Mutating a nanobody against a redoxin domain

The nanobody covers a mostly helical surface of a redoxin domain-containing protein from Alphaproteobacteria, where charged and hydrophobic side chains lie alongside exposed loop backbone. All complexes here are predicted, and each effect on binding is judged from a computed interface score rather than measured.

Target sequence: MKNTPALSELLDECRDSTPEWTPVYDAFVAKLRRGAVAENAPKVGERFLDFAIPDALGRYRSLTELVSDGPIVLSFNRGGWCPFCHGELSAWGERVDALAAAGGRFVTITGEVGGRAERLRDLIGPDASILCDIDHGLALSVGLAFHCDADLQQRYRACGLDLADIYGGPGWILPVPATFVIDREQTVRFAFADPDFRVRAEPDDVIAVVAGLG

Starting nanobody: EVQLLESGGGEVQPGGSLRLSCAASGFTFDDYIYSWYRQAPGKQREWVSTIGLDGFAMYAESVKGRFTISRDNAKNTLYLQMSSLRAEDTAVYYCARRPAFNLWGGSIFYKVWGQGTLVTVKP

Backbone model:
């Protein structure tokens, strides 16, 4: 743990690698904040919305089942295409054993289709729990999803990114990436959901919360 | 075998123009996004411009309206047309091959750099 770089350091490298996007993303994030996107996402002390959604192998998983053996870290991400999500999931991959030692399990959720969700095992590890959010339905239900405006769509397409193809749905919907700790009673014990997708909860801080539950 | 070779640098008076070229070889030119960067003496390398797969261009604020990035896929060549040059544009200019956004976000770290071409704008 002491020799592993903080996730914020890795995410700074991601940002610095694509400097043309900084003013675009700053304007986009400001728009999401003005629209109060994610303000109604689950908060500490609330019961997390029940769900049953498929994992990357097509088996349905319920929240009740997921928390039955202890707390989970539930991570909503944009997908492996996103360099910030790539960095975050890689950082969790280095820490899944530490999370298990603290009594928790890492569960990530992506809207990706066409076998893309399963590829996240390359980042997280062979035992990763990867859930598929069909058409971003769960993200919408918990207040994390929003529609990309036309300007962002044009810029992403110009750089080879077609989110309609990646997610398989009718539109250009993205989740705000989010990290929750959910205990055995389905109560939220940690919540991070910032409209600025370039900033993520530090895994070591999240693991400390899990350890404090035991 | 993957190569990017810049050319077209030189000395120019303030207000003048230059066109930089970046010749690519050893890979499929059409599949990538390209950028120009520059590095003035004693300074960090800074981003100048990026061109997407279909020719959509983005510019640093300091060069917007004066520089034009373009690509010629048939010639495997990237260009930077510079006009209204100023002393602060003096730098070594580098082209960079960049991966398109794709299905895997880790690829953004994999740039291939040219050797650079010096542009000097006389004071």
């Amino acid at each position: 743990m002491k020799n592993t770089p903080a996730l914020s350091e890795l995410l700074d490298e991601c940002r610095d690698s694509t400097p043309e996007w900084t003013p675009v993303y700053d304007a986009f994030v400001a728009k999401l904040r003005r629209g109060a996107v994610a303000e109604n996402a689950p908060k500490v002390g609330e019961r997390f919305l029940d769900f049953a959604i498929p994992d990357a192998l097509g088996r349905y998983r319920s929240l009740t089942e997921l928390v039955s053996d202890g707390p989970i870290v539930l991570s909503f991400n944009r997908g492996g295409w996103c360099p910030f999500c790539h960095g975050e999931l890689s950082a969790w991959g280095e820490r899944v054993d530490a999370l298990a030692a603290a009594g928790g399990r890492f569960v990530t959720i992506t809207g990706e289709v066409g076998g893309r969700a399963e590829r996240l095992r390359d980042l997280i590890g062979p035992d990763a729990s990867i859930l598929c959010d069909i058409d971003h339905g769960l993200a919408l239900s918990v207040g994390l999803a929003f529609h990309c405006d036309a300007d962002l769509q044009q810029r992403y397409r110009a750089c080879g990114l077609d989110l309609a193809d990646i997610y398989g749905g009718p539109g250009w919907i993205l989740p705000v990436p989010a990290t929750f700790v959910i205990d055995r009673e389905q109560t939220v014990r940690f919540a991070f959901a910032d409209p600025d997708f370039r900033v993520r909860a530090e895994p070591d801080d999240v693991i400390a919360v899990v350890a404090g539950l035991g | 075998e993957v190569q990017l070779l810049e050319s077209g640098g030189g000395e120019v008076q303030p207000g003048g123009s230059l066109r930089l070229s970046c010749a690519a070889s050893g890979f499929t030119f059409d599949d990538y996004i390209y950028s120009w960067y520059r590095q003035a003496p004693g300074k960090q390398r800074e981003w100048v411009s990026t061109i997407g797969l279909d020719g959509f261009a983005m510019y640093a604020e300091s060069v917007k309206g004066r520089f034009t990035i373009s690509r010629d896929n048939a010639k495997n060549t990237l260009y930077l047309q510079m006009s209204s040059l100023r002393a602060e544009d003096t730098a070594v200019y580098y082209c960079a091959r960049r991966p398109a956004f794709n299905l895997w976000g880790g690829s953004i770290f994999y740039k291939v750099w040219g050797q650079g071409t010096l542009v000097t704008v006389k004071p």

Residues are numbered sequentially along each chain, not by an antibody scheme. Each round mutates the parent sequence, the best nanobody so far, and is compared with it.

1. CDR3 Leu103 rests against the target's Arg116. What does L103D do? Predicted affinity rises, and the mutation is carried forward. Asp103 forms salt bridges with target Arg116 and Arg119, so a carboxylate probably suits this basic patch better than a hydrocarbon does.

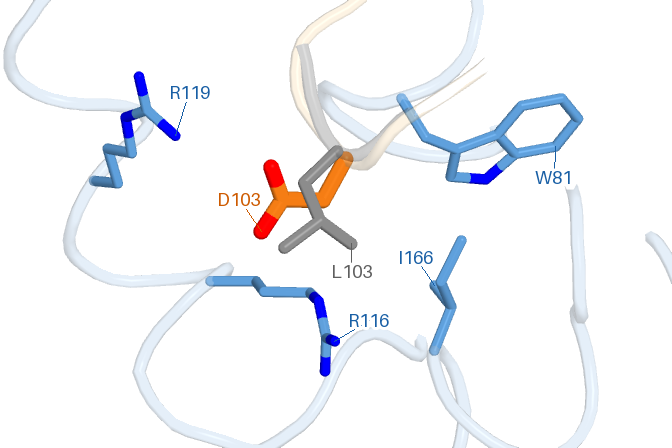
L103D near target Trp81, Arg116, Arg119 and Ile166, with the old side chain gray, the new one orange and target residues blue. Only one of the repeated predictions is pictured each time, with dashes for its possible hydrogen bonds; a bond that most other predictions lack is treated as absent in the text.

2. How does F109H fare, given that CDR3 Phe109 touches target Glu13, Cys14 and Ser17? The score is essentially unchanged, and the parent sequence stays. His109 keeps the Cys14 contact and hydrogen-bonds to Ser17, which may offset the lost packing.

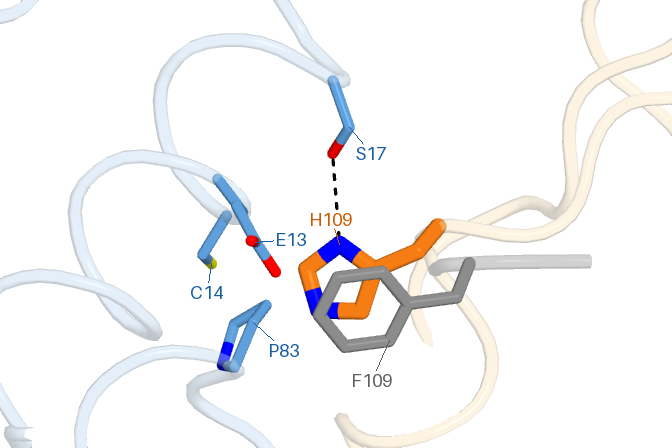
F109H beside target Glu13, Cys14, Ser17 and Pro83.

3. CDR2 Thr50 lies against target Glu20. What follows from T50E? The modelled interface deteriorates sharply, so threonine stays. Glu50 brings a negative charge close to Glu20, and repulsion probably explains why the binder's Trp47 and Met58 also lose contacts with that helix.

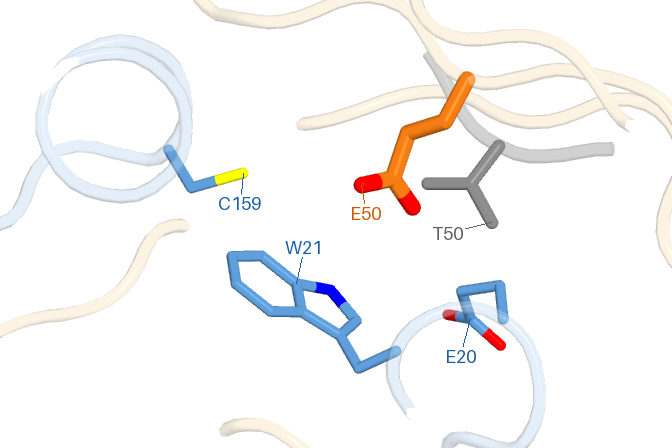
T50E with target Glu20, Trp21 and Cys159.

4. In CDR3, Trp104 hydrogen-bonds to target His86 and also touches Arg119, Asp122 and Leu123, while Phe109 meets target Glu13, Cys14 and Ser17. What about W104F with F109L? The pair is expected to enhance affinity, and both enter the parent sequence. Phe104 only grazes the target and Leu109 retains Cys14, while the binder's Phe101 and Asp103 gain packing against target Trp81 and Arg116, respectively. Smaller side chains may let the loop settle, but the contacts do not clearly explain the gain, and neither mutation can be credited alone.

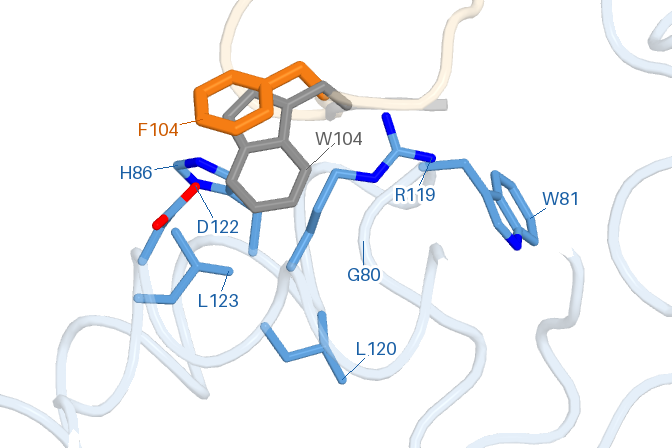
W104F among target Gly80, His86, Arg119, Asp122 and Leu123.

5. CDR2 Phe56 covers target Gln154, Arg155 and Ala158, and CDR3 Asn102 brushes target Trp81. What happens with F56Y and N102E together? Predicted affinity falls steeply, and both are dropped. Tyr56 keeps the same partners, but Glu102 approaches target Asp165. Repulsion is a plausible cause, though this round cannot separate the mutations.

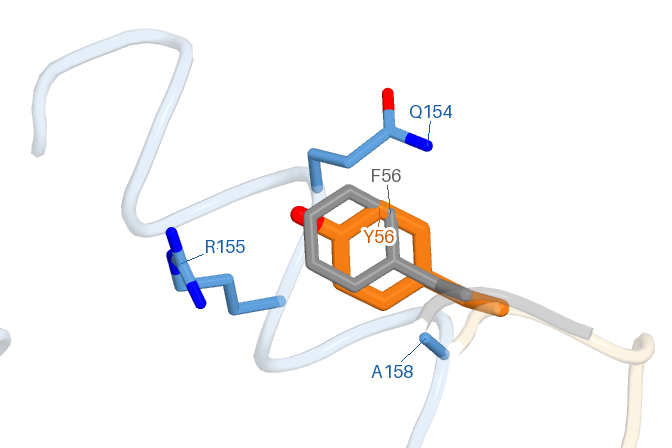
F56Y against target Gln154, Arg155 and Ala158.

6. CDR3 Phe101 nestles among target Trp21, Trp81, Tyr156, Cys159 and Leu161, with a backbone hydrogen bond to Cys159. How does F101M compare? It is inferior by the score and is set aside. Met101 loses Trp81 but keeps the rest. Although the binder's Phe104 gains contacts, a rigid ring probably fills this aromatic pocket better than a flexible chain.

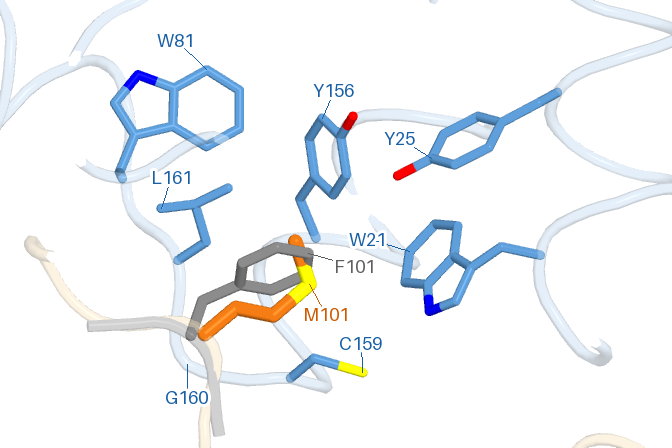
F101M among target Trp21, Trp81, Tyr156, Cys159 and Leu161.

7. What does F56Y do alone, where Phe56 lies over target Gln154, Arg155 and Ala158? It is expected to reduce affinity, so phenylalanine remains. Tyr56 preserves the packing and adds a hydrogen bond to Arg155, so the contacts do not explain the loss. The steeper fall in round 5 suggests that N102E carries its own cost.

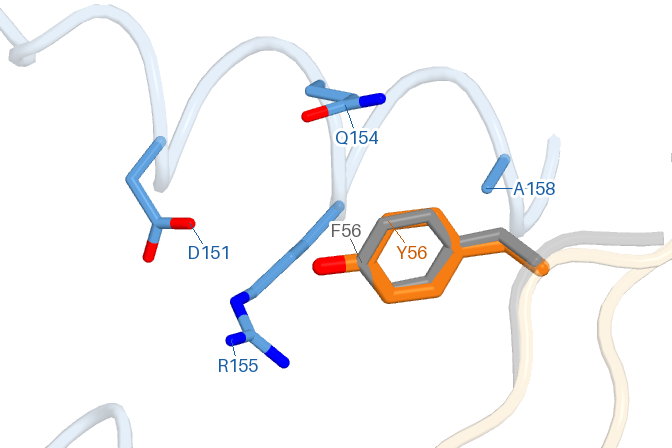
F56Y with target Asp151, Gln154, Arg155 and Ala158.

8. CDR3 Lys111 donates a hydrogen bond to the backbone of target Ser17. What is the effect of K111H? The variant is far inferior by the score and is discarded. No reliable binding arrangement emerges. Histidine, shorter and mostly neutral, may be unable to reach the backbone as lysine does.

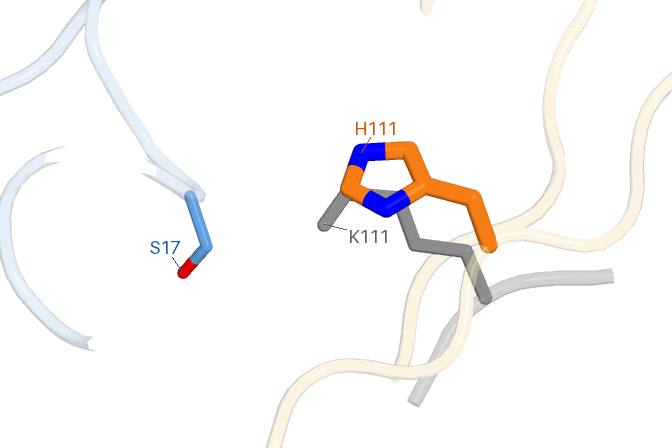
K111H near target Ser17.

9. Phe56 contacts target Gln154, Arg155 and Ala158, and Leu109 contacts target Cys14. What comes of combining F56Y with L109F? The modelled interface deteriorates greatly, and neither is kept. Tyr56 holds the same neighbours, while Phe109 touches target Cys14 and Pro83. Since F56Y alone costs less, leucine appears preferable at 109 in this background, despite the ring's added contact.

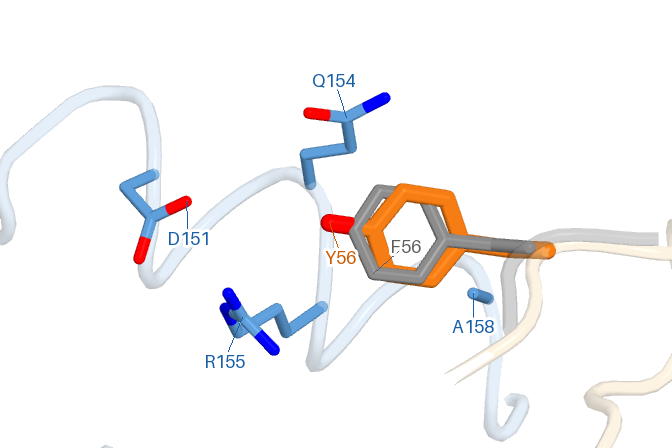
F56Y alongside target Asp151, Gln154, Arg155 and Ala158.

10. CDR3 Ala100 skims target Cys159 and Gly160, and Asp103 pairs with target Arg116 and Arg119. How do A100Y and D103W perform together? Predicted affinity falls sharply, leaving the parent sequence in place. The complex cannot be modelled with confidence. Tryptophan cannot form the salt bridges, and tyrosine may crowd the target's loop; either or both could be responsible.

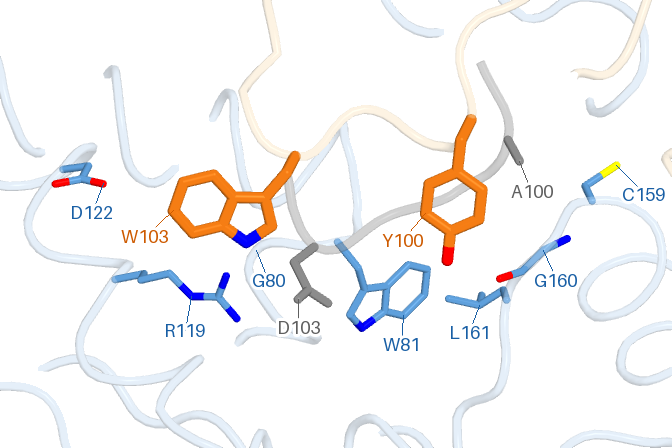
D103W and A100Y laid onto the earlier design's pose, near target Trp81, Arg119, Cys159 and Gly160.

11. CDR1 Ile33 leans on target Cys159. What does I33P bring? It is expected to reduce affinity greatly and is not adopted. The nanobody's placement becomes uncertain. Proline lacks a backbone NH and restricts the chain, so it may distort the end of CDR1 as well as remove isoleucine's packing.

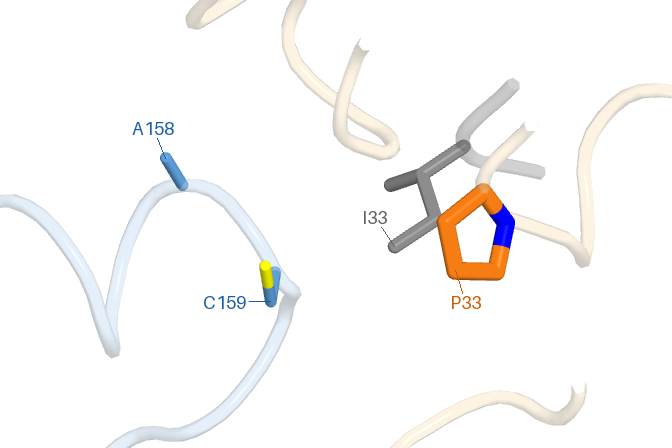
I33P beside target Ala158 and Cys159.

12. CDR2 Met58 touches target Glu20, and CDR3 Gly105 shares a backbone hydrogen bond with target Gly80. What results from M58Y plus G105V? The pair is much inferior by the score, and both are dropped. The prediction yields no dependable contacts. Valine may obstruct the close backbone approach that glycine allows, although tyrosine could also contribute.

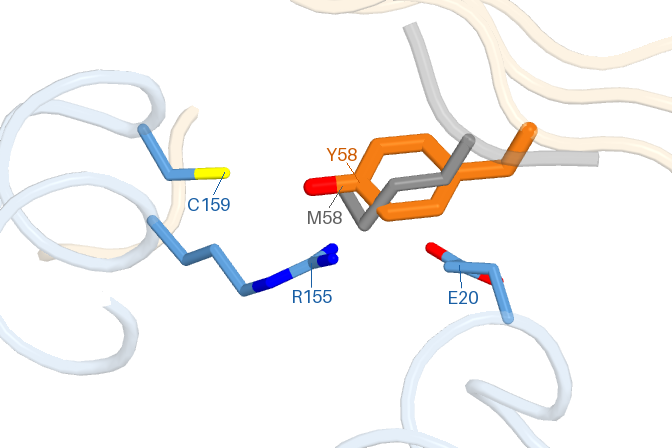
M58Y with target Glu20, Arg155 and Cys159.

13. With Met58 still resting on target Glu20, how does M58F fare? The modelled interface improves greatly, and the mutation joins the parent sequence. Phe58 reaches target Glu20, Trp21, Val24, Arg155 and Cys159, probably filling a largely nonpolar gap between two helices. An aromatic ring therefore seems welcome here, and round 12 may reflect G105V, the tyrosine hydroxyl or both.

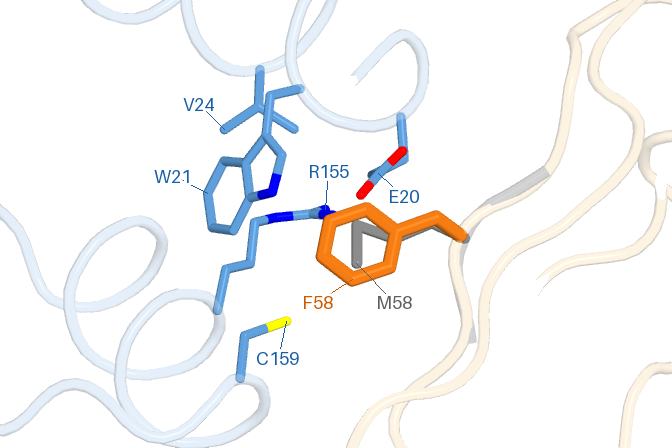
M58F among target Glu20, Trp21, Val24, Arg155 and Cys159.

14. CDR2 Gly52 makes only glancing contact with target Ala158. What does G52E change? Predicted affinity falls a long way, so glycine stays. Glu52 lies near target Glu20, and the nanobody shifts. Some new contacts form, but its Ile33 leaves target Cys159 and its Leu53 loses a backbone bond to Ala158. Charge repulsion and added bulk are the likely causes.

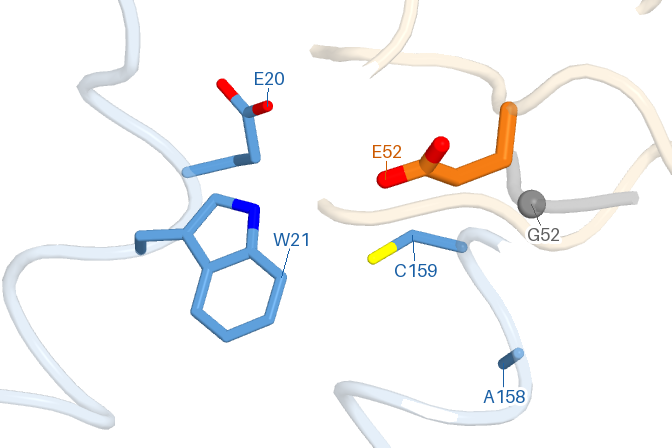
G52E near target Glu20, Trp21, Ala158 and Cys159.

15. CDR2 Leu53 hydrogen-bonds through its backbone to target Ala158. How does L53Y compare? The modelled interface deteriorates, and leucine is retained. Tyr53 keeps that bond and adds packing against target Cys159 and Gly160. Elsewhere the binder's Leu109 leaves target Ser17 while other contacts form, so the contacts offer no clear explanation.

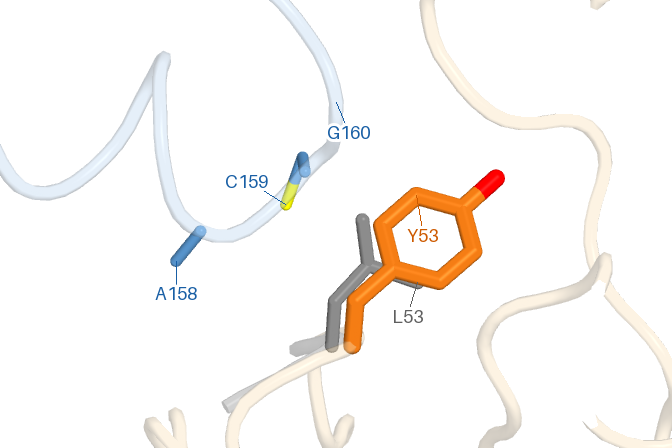
L53Y beside target Ala158, Cys159 and Gly160.

16. Thr50 sits against target Glu20, and Phe104 against target His86. What do T50V and F104R do together? They are expected to reduce affinity markedly, and neither is kept. Val50 makes no lasting contact, Arg104 only brushes target Gly80 and His86, and the binder's Phe58 loses target Glu20 and Trp21. Threonine's hydroxyl may suit the neighbouring acid, and arginine may be repelled by the basic patch, but the effects are not separated.

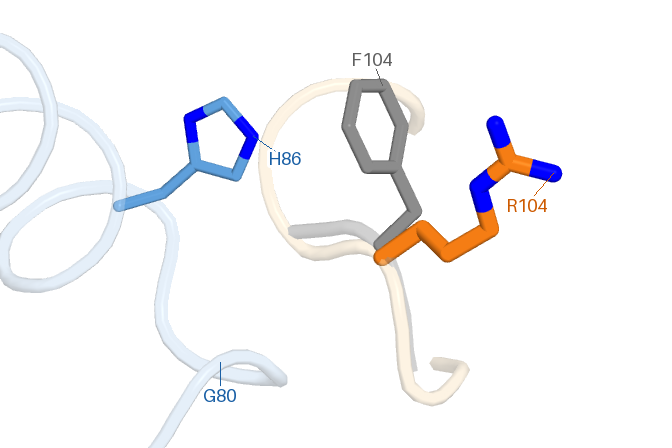
F104R with target Gly80 and His86.

The best design carries M58F, L103D, W104F and F109L. It is far superior to the start by the score, and its interface is confidently predicted.

Final nanobody: EVQLLESGGGEVQPGGSLRLSCAASGFTFDDYIYSWYRQAPGKQREWVSTIGLDGFAFYAESVKGRFTISRDNAKNTLYLQMSSLRAEDTAVYYCARRPAFNDFGGSILYKVWGQGTLVTVKP

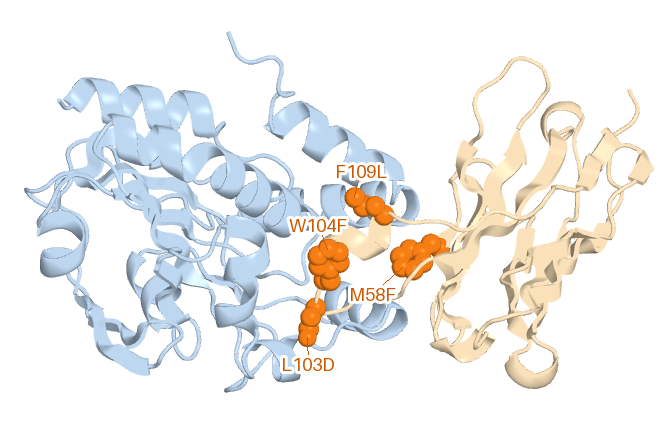
The final complex, with the target pale blue, the binder pale orange and side chains that differ from the start as orange spheres.

The predictions favor phenylalanine at binder positions 58 and 101, around target Trp21 and Cys159, and at 56, over target Gln154, Arg155 and Ala158. They also favor complementary charges: Asp103 faces target Arg116 and Arg119, while the unmutated Arg98 pairs with target Glu20. Hydrophobic Phe104 and Leu109 are preferred together, beside target His86 and Cys14. Ile33, small polar Thr50 and long, basic Lys111 appear worth keeping, as do the backbone bonds from binder positions 53, 101 and 105 to target Ala158, Cys159 and Gly80.

The predictions disfavor glutamate at binder positions 50 and 52, near target Glu20, and probably at 102, near target Asp165. They also argue against proline at binder position 33, tyrosine at 53 or 56, methionine at 101 and histidine at 111. Extra bulk at 100 or 105 is suspect, though tested only in paired mutations. Added contacts alone do not ensure higher predicted affinity.